Student: The target is a VOC domain-containing protein, or possibly one domain of it, with this sequence: MTQVAEQPGSTAGRLGSVVLDCPDPLELARFYSTLFGLEIDEHGDDDWRSLSTPGSTLGFPTLSFRRSEDYVPATWPGTDAQELHLDLIVEDLSSGHAAVVALGAEPLDPVDAPPAENERGWRVYADPAGHPFRICLE

The starting binder is a nanobody, numbered sequentially along its chain: EVQLVESGGGLVQAGGSLRLSCVASGINIRLRWMAWYRQPPGNERDWVATIIGDVTVYADSVKGRFTVSRDNAKNTLYLQMNSLEPEDTATYYCWDFFNRIWGQGTLVTVSS

The predicted pose of the binder on its target:
């Protein structure tokens, strides 16, 4: 258990996990396993996979992937309210773009423009299950 | 404590080759998102190459000439640089994405 510096609300619960619905938990787990350098927990099955969080990776929630019957991916940019998404902080957009695309992410915004000088500080992608996420400078 | 230590830089003639090393301690580099960057004299730091999982990606300026690789047994990241050009002159840095840690850098000077 990590020693937490004095914080307001010290008796509150902690964030344990984030669960992503998807058609293929293993496929999505492989994407995020590679992205974060975390191994896939060996105790999962076709309906549920999780990334193993090493004991020293404090404050990082467990990512889990749940098979969803009749899965329908989010729309982006759609007419729907924006859902929860992950933001990944990268050192520069060129390297971040190259990495996530090589892992199977699909560019969403911009769709066809390579990273360029004087570009805004973030770009949007779909993971293999269609969840929007961003790469961001900061 | 996580540390990255680069080595292998030096003076080389145009058309020559060098192999840079980045020894990691405090982390296991297996499958990790790691990269090489370089800073030419008087300029900003530029991305060179990335390895993530078993995948490698390269900046356009070095494709076909540079190769990034790792040796898990030695916990070491490599950058093999071939067909060096004077424009490759820079201090080269190793980067670990997850910990956001830089090495101290190693200077490569390519003379005409």
């Amino acid at each position: 258990m990590t020693q937490v510096a004095e914080q307001p609300g010290s008796t509150a619960g902690r964030l344990g996990s984030v669960v992503l619905d998807c058609p293929d938990p293993l496929e999505l787990a492989r994407f995020y396993s590679t992205l974060f350098g975390l191994e896939i927990d060996e105790h999962g099955d076709d309906d549920w996979r999780s990334l193993s969080t090493p004991g020293s990776t404090l404050g990082f929630p467990t990512l889990s992937f749940r098979r969803s019957e009749d899965y329908v991916p989010a729309t982006w940019p759609g007419t729907d309210a924006q859902e929860l998404h992950l933001d990944l902080i990268v050192e520069d957009l060129s390297s971040g773009h190259a990495a996530v695309v090589a892992l199977g992410a699909e560019p969403l915004d911009p769709v066809d423009a390579p990273p360029a000088e004087n570009e805004r500080g973030w770009r949007v992608y779909a993971d293999p299950a269609g969840h929007p996420f961003r790469i961001c400078l900061e | 404590e996580v540390q990255l230590v680069e080595s292998g830089g030096g003076l080389v003639q145009a058309g020559g080759s060098l192999r840079l090393s980045c020894v990691a301690s405090g982390i296991n580099i297996r499958l990790r998102w790691m990269a090489w960057y370089r800073q030419p004299p008087g300029n900003e730091r530029d991305w060179v190459a990335t390895i993530i999982g078993d995948v490698t990606v390269y900046a356009d300026s070095v494709k076909g000439r540079f190769t990034v690789s790792r040796d898990n047994a030695k916990n070491t990241l490599y950058l093999q640089m071939n067909s060096l050009e004077p424009e490759d002159t820079a201090t080269y840095y190793c980067w670990d994405f997850f910990n956001r840690i830089w090495g101290q850098g190693t200077l490569v000077t390519v003379s005409s």

How does it sit?

Tutor: All structures and binding effects here come from prediction, not laboratory tests. The binder's Trp33, Ile52 and Val57 lie against two target helices, one carrying Thr34 and Leu35, the other running from Ser94 to Leu103. Framework Trp47 also rests on that second helix. Binder Tyr37 hydrogen-bonds to the target's Asp92 and Ser95, while Trp95, Phe97 and Trp102 cover the target loop at Val90 and Glu91. Binder Arg30 forms a salt bridge with target Glu39.

Student: Is I52L+V55Y+F98S predicted to gain affinity?

Tutor: No, predicted affinity falls. In CDR2, Leu52 trades target Leu35 for Ala99, and Tyr55 presses on Ala102 and Leu103, which valine only grazed. In CDR3, Ser98 hydrogen-bonds to the backbone of target Phe36. The added contacts don't explain the decline, and no edit can be singled out.

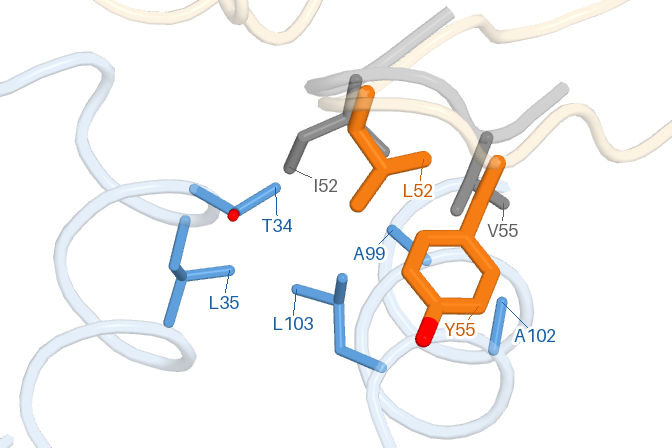
I52L and V55Y near target Thr34, Leu35, Ala99, Ala102 and Leu103, with old side chains gray, new ones orange and target residues blue. In every panel, a dashed line is a polar contact in that particular model; the text goes by what most predictions agree on, which may be fewer bonds.

Student: Might G53L be expected to bind more poorly?

Tutor: Yes, far more poorly. Gly53 in CDR2 skims target Thr34, and with leucine the binder finds no reliable placement. There may be no room for a side chain, or the loop may need glycine's backbone freedom.

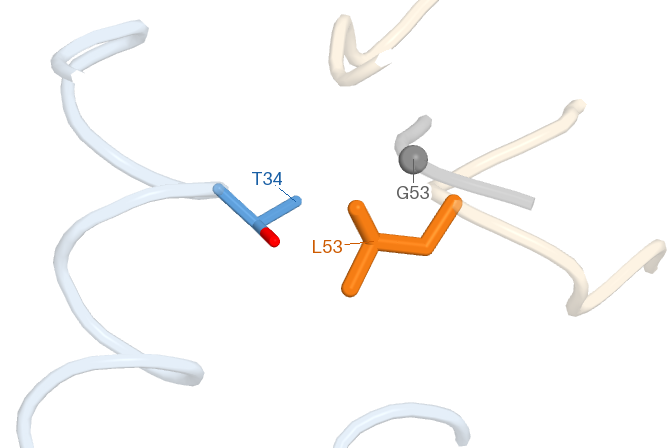
G53L beside target Thr34.

Student: What happens with V57W+W95R+R100I?

Tutor: Predicted binding deteriorates sharply, and the complex becomes uncertain. The parent's Val57 rests on target Ala98, its Trp95 covers Glu91, and its Arg100 brushes Ile89 and Glu138. Crowding the helix or uncovering Glu91 could each contribute.

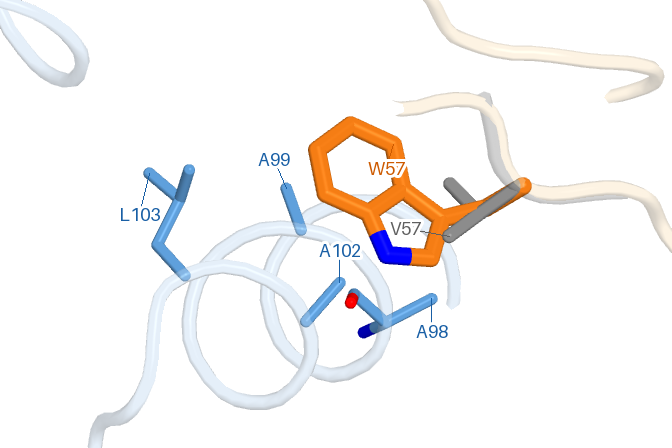
V57W, laid onto the parent's pose, near target Ala98, Ala99, Ala102 and Leu103.

Student: Does R30N+W33S+V57H raise predicted affinity?

Tutor: No, it drops steeply, with no dependable pose. This mutant replaces the arginine paired with target Glu39, the valine on Ala98, and the CDR1 tryptophan spanning Leu35, Gly96 and Ala99. Serine could hardly fill that ring's space, though the edits aren't separated.

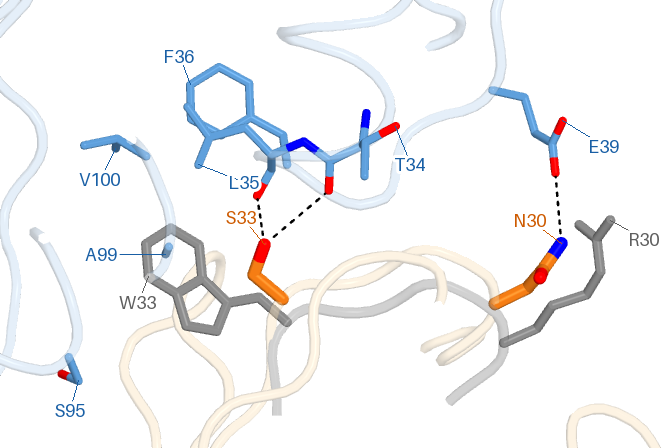
W33S and R30N near target Thr34, Leu35, Phe36, Glu39, Ser95, Ala99 and Val100.

Student: Should R30I alone bind more poorly?

Tutor: No, predicted binding is similar. The salt bridge to target Glu39 goes, and isoleucine makes no lasting contact. That pairing apparently adds little, as is common for charges exposed to water.

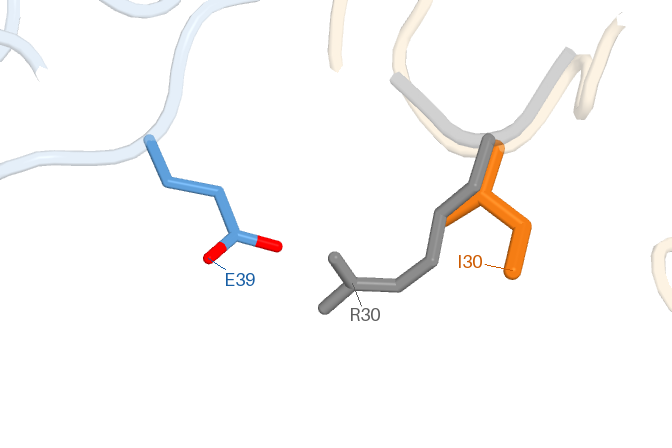
R30I near target Glu39.

Student: How does the binder fare with W33F+T50Q+R100H?

Tutor: Much worse in the prediction, which leaves its position unresolved. Phenylalanine shrinks the ring against target Leu35 and Ala99, glutamine lengthens a CDR2 residue that just reached Ser95, and histidine shortens the reach toward Glu138. Any of these might be responsible.

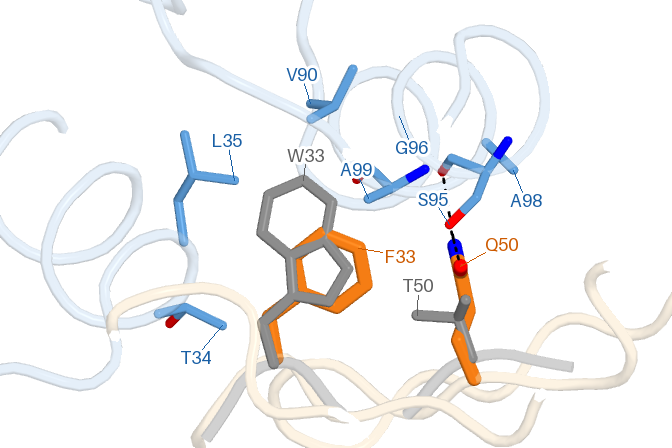
W33F and T50Q near target Thr34, Leu35, Val90, Ser95, Gly96, Ala98 and Ala99.

Student: Is F98H a predicted gain in affinity?

Tutor: Yes, modelled affinity improves, and this mutant becomes the parent. Phe98 only grazed target Phe36, whereas His98 lies against it and hydrogen-bonds to its backbone. A ring with polar nitrogens seems to suit this helix end, where backbone groups are available. Ser98 made such a bond too, but its companion edits obscure its value.

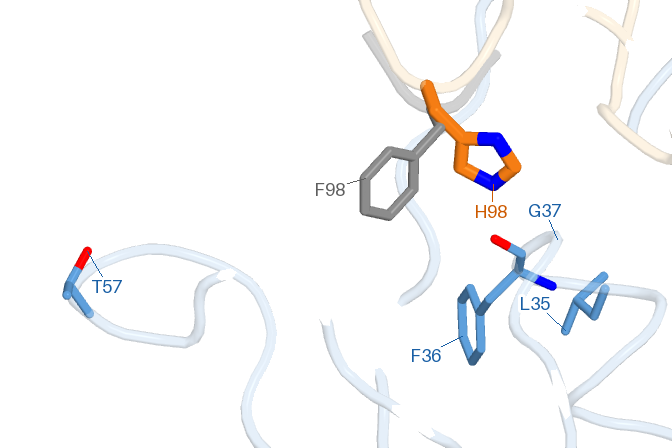
F98H near target Leu35, Phe36, Gly37 and Thr57.

Student: Might R30I+L31Y+R100L be expected to weaken binding?

Tutor: Yes, poorer binding is expected, so the edits are dropped. Faint contacts from binder Arg30 to Glu39 and Arg100 to Glu138 vanish. Tyr31 newly brushes target Thr34, and His98 moves its backbone bond from Phe36 to Gly37. Since R30I was neutral earlier, suspicion falls on the other two edits.

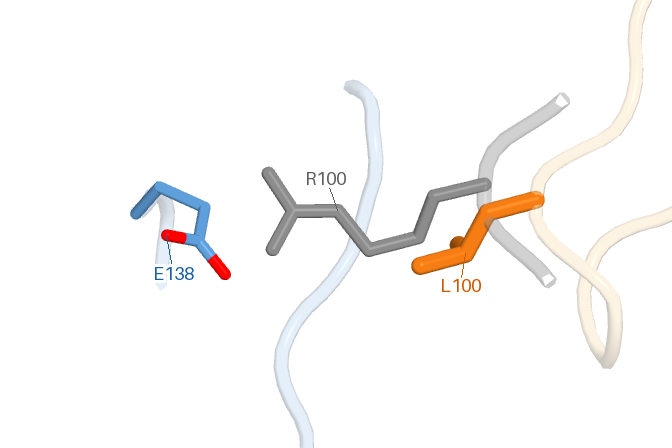
R100L near target Glu138.

Student: What happens to binding with R30K+V55P+F97Q?

Tutor: It is predicted to improve, and all three edits enter the parent. Phe97 lay over target Leu88, Ile89 and Val90; Gln97 instead hydrogen-bonds to the Ile89 backbone, a natural match between an amide and a strand. Pro55 sits on Ala102, where valine met Leu103, and Lys30 loses arginine's faint touch on Glu39.

Elsewhere, the binder's Trp33 gains Val90, Ile52 gains Ala99, and His98 bonds to the backbone of Thr34 rather than Phe36. The interface seems to settle differently, with the credit belonging to the set.

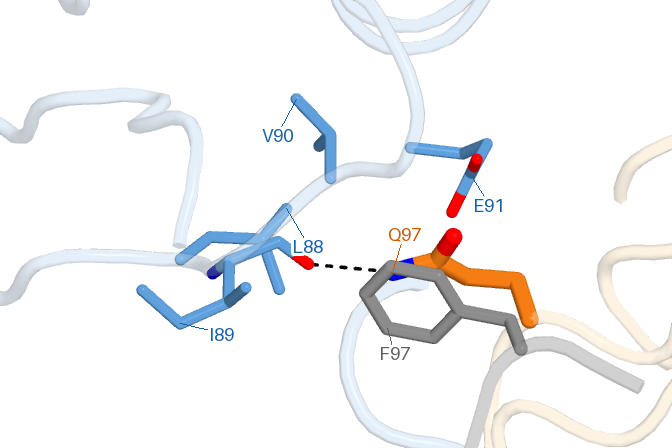
F97Q near target Leu88, Ile89, Val90 and Glu91.

Student: Does V57F add affinity in the prediction?

Tutor: No, it loses a great deal. Valine fits against target Ala98, but phenylalanine leaves no trustworthy pose. The helix probably passes too close for a ring.

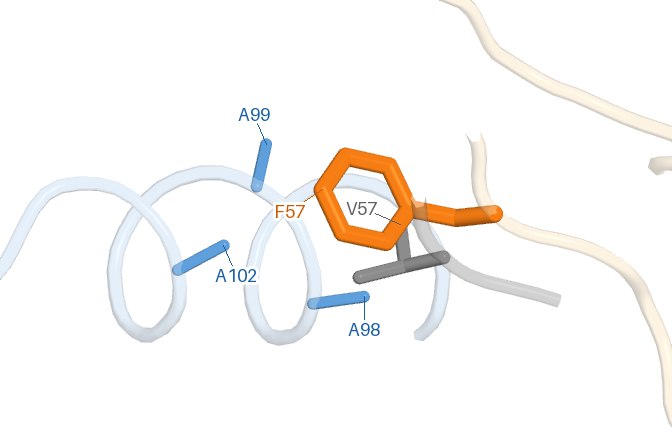
V57F near target Ala98, Ala99 and Ala102.

Student: Would you expect P55A to bind more poorly?

Tutor: No, binding should be similar, and the parent keeps proline. Alanine touches target Ala102 more lightly, suggesting that neither snug contact there nor proline's rigidity is essential.

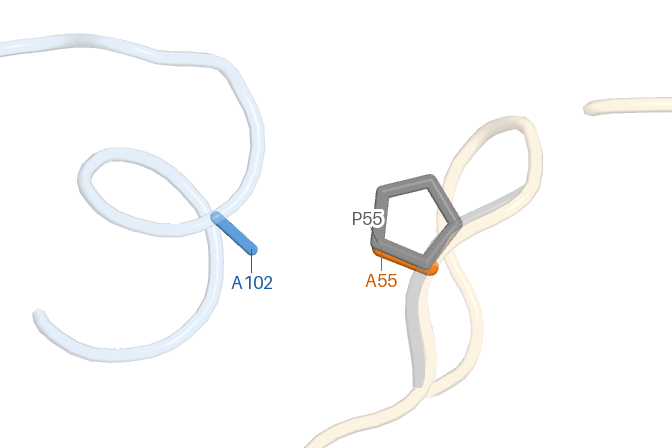
P55A beside target Ala102.

Student: What does V57R do to binding?

Tutor: Predicted binding deteriorates greatly. Arginine keeps target Ala98 and reaches Ala102, and binder Thr50 gains a hydrogen bond to Ser95, but His98 loses its bond to Thr34. A long, charged chain probably suits this small nonpolar patch badly and may shift the binder.

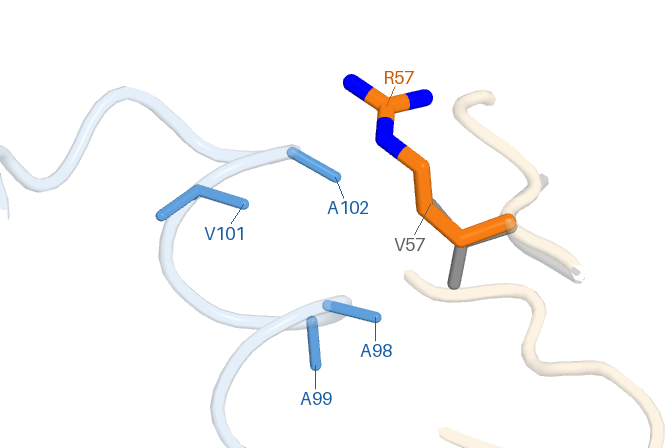
V57R near target Ala98, Ala99, Val101 and Ala102.

Student: Is V57I predicted to be a gain?

Tutor: No, computed affinity falls, though less severely. Isoleucine keeps valine's branching and its contact with target Ala98, and adds Ala102. Even one extra carbon seems too much, so more contact need not mean a better fit.

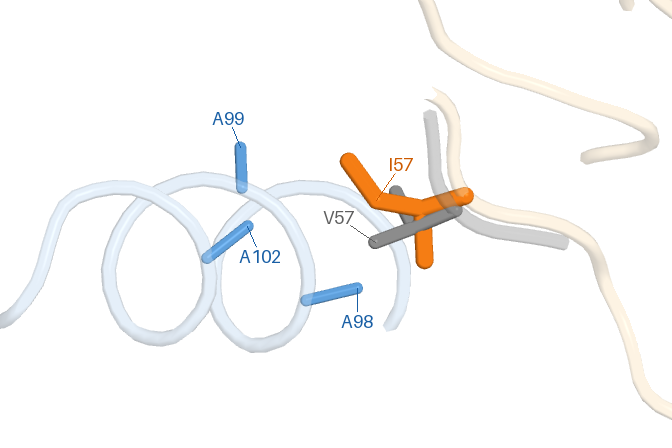
V57I near target Ala98, Ala99 and Ala102.

Student: Might W33L+G53T+R100Y bind more poorly?

Tutor: Yes, much poorer binding is expected, with no settled arrangement. In this parent, Trp33 spans target Leu35, Leu88, Val90 and Ala99, Gly53 skims Thr34, and Arg100 forms a salt bridge with Glu138. The mutant shrinks the first, enlarges the second and neutralizes the third, all plausible costs.

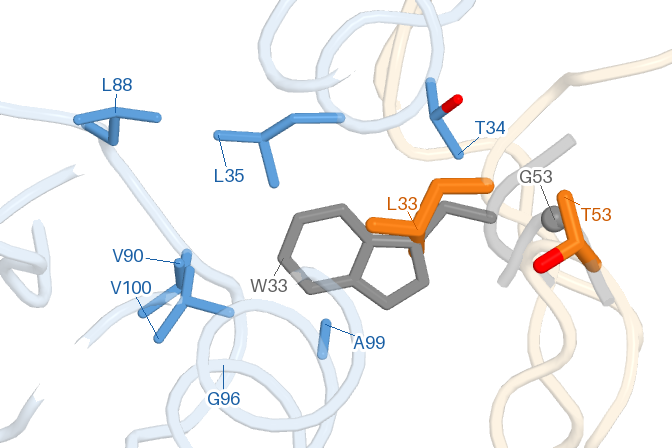
W33L and G53T near target Thr34, Leu35, Leu88, Val90, Gly96, Ala99 and Val100.

Student: What happens when the binder carries L31P+V57P+R100L?

Tutor: Modelled binding falls a long way. Pro57 still meets target Ala98 and Trp33 gains Gly96, but Pro31 loses a light touch on Thr34 and Leu100 gives up the Glu138 salt bridge. The lost charge pair could matter, as could prolines straining the backbone.

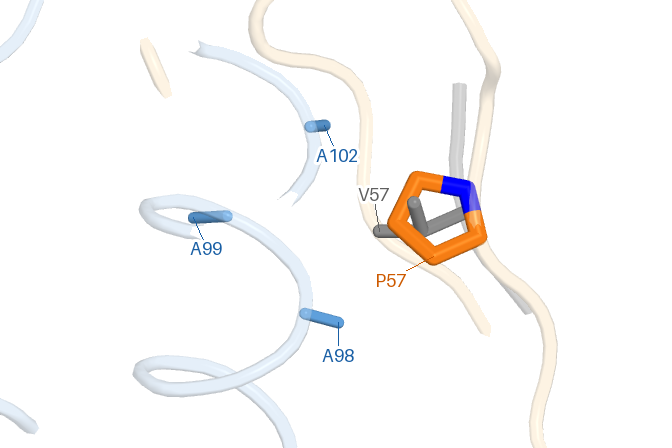
V57P near target Ala98, Ala99 and Ala102.

Student: Is T50D+V57T+R100Q expected to raise affinity?

Tutor: No, predicted affinity is greatly reduced. Asp50 turns a slight contact with target Ser95 into a hydrogen bond, and Thr57 stays on Ala98, but Gln100 merely brushes Ile89 instead of pairing with Glu138. Binder Tyr37 also loses its bonds to Asp92 and Ser95, and Trp33 loses Val90. The new bond may come at the expense of an established network.

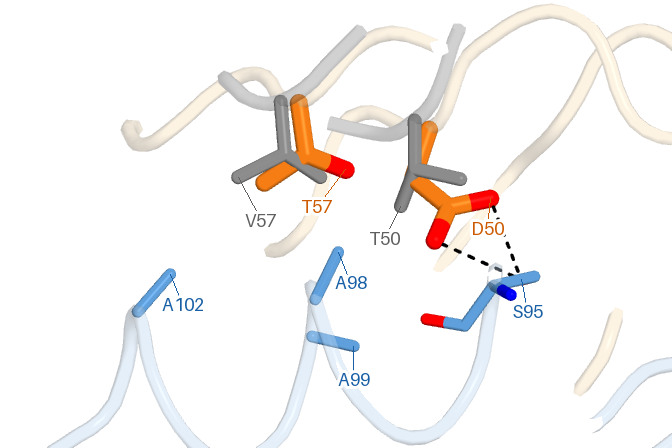
V57T and T50D near target Ser95, Ala98, Ala99 and Ala102.

Student: Should V57D weaken binding?

Tutor: Yes, the prediction is far poorer. Aspartate still lies on target Ala98, and binder Trp33 gains Gly96, while the Ser95 hydrogen bond passes from Tyr37 to Thr50. Aspartate is close to valine in size, so the likely cost is stripping water from a charge against a nonpolar surface.

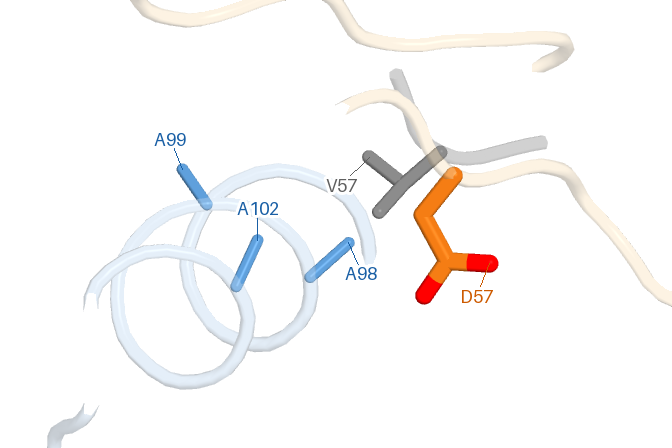
V57D near target Ala98, Ala99 and Ala102.

Student: What happens with P55S?

Tutor: Predicted binding stays about level, and proline remains. Like alanine, serine only skims target Ala102, so this position appears to accept small residues, polar or not.

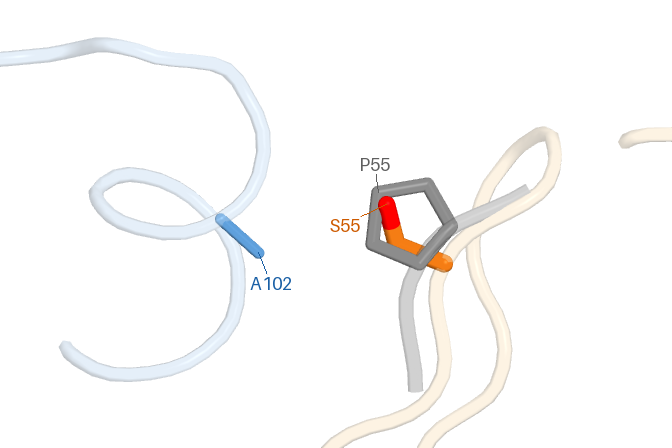
P55S beside target Ala102.

Student: Which design is best overall?

Tutor: The one carrying R30K+V55P+F97Q+F98H. It is predicted to bind far better than the start, with a confidently modelled interface. Its sequence is: EVQLVESGGGLVQAGGSLRLSCVASGINIKLRWMAWYRQPPGNERDWVATIIGDPTVYADSVKGRFTVSRDNAKNTLYLQMNSLEPEDTATYYCWDQHNRIWGQGTLVTVSS

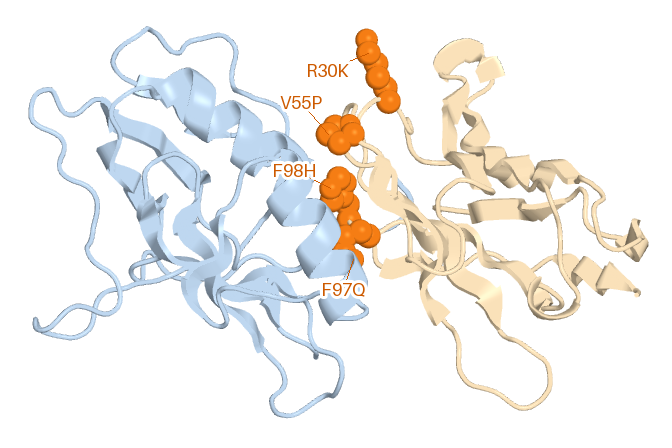
The final complex, with the target pale blue, the binder pale orange and side chains that differ from the start as orange spheres.

Student: So what does this target want from a binder?

Tutor: The predictions favor close nonpolar contact with its helices, bordered by hydrogen bonds to its backbone. Binder Trp33 supplies a large ring across Leu35, Leu88, Val90 and Ala99, and Ile52 a branched chain against Thr34, Ala99 and Leu103. Position 57 favors valine against Ala98; larger or charged residues, tested alone, all fare worse.

For polar contacts, the predictions favor His98 at the backbone of Thr34 and Gly37. They also support Gln97 at the Ile89 backbone and Arg100 paired with Glu138, although those positions, like 33 and 52, change only alongside others. Binder Tyr37, Trp47, Trp95 and Trp102 hold the target stretch from Glu91 to Ala98, with their individual worth untested.

Position 30 needs no salt bridge, and position 55 accepts proline, alanine or serine. The predictions argue against bulk at Gly53, extra size or charge at Val57, and combinations that shrink Trp33, remove Arg100 or disturb Tyr37's hydrogen bonds.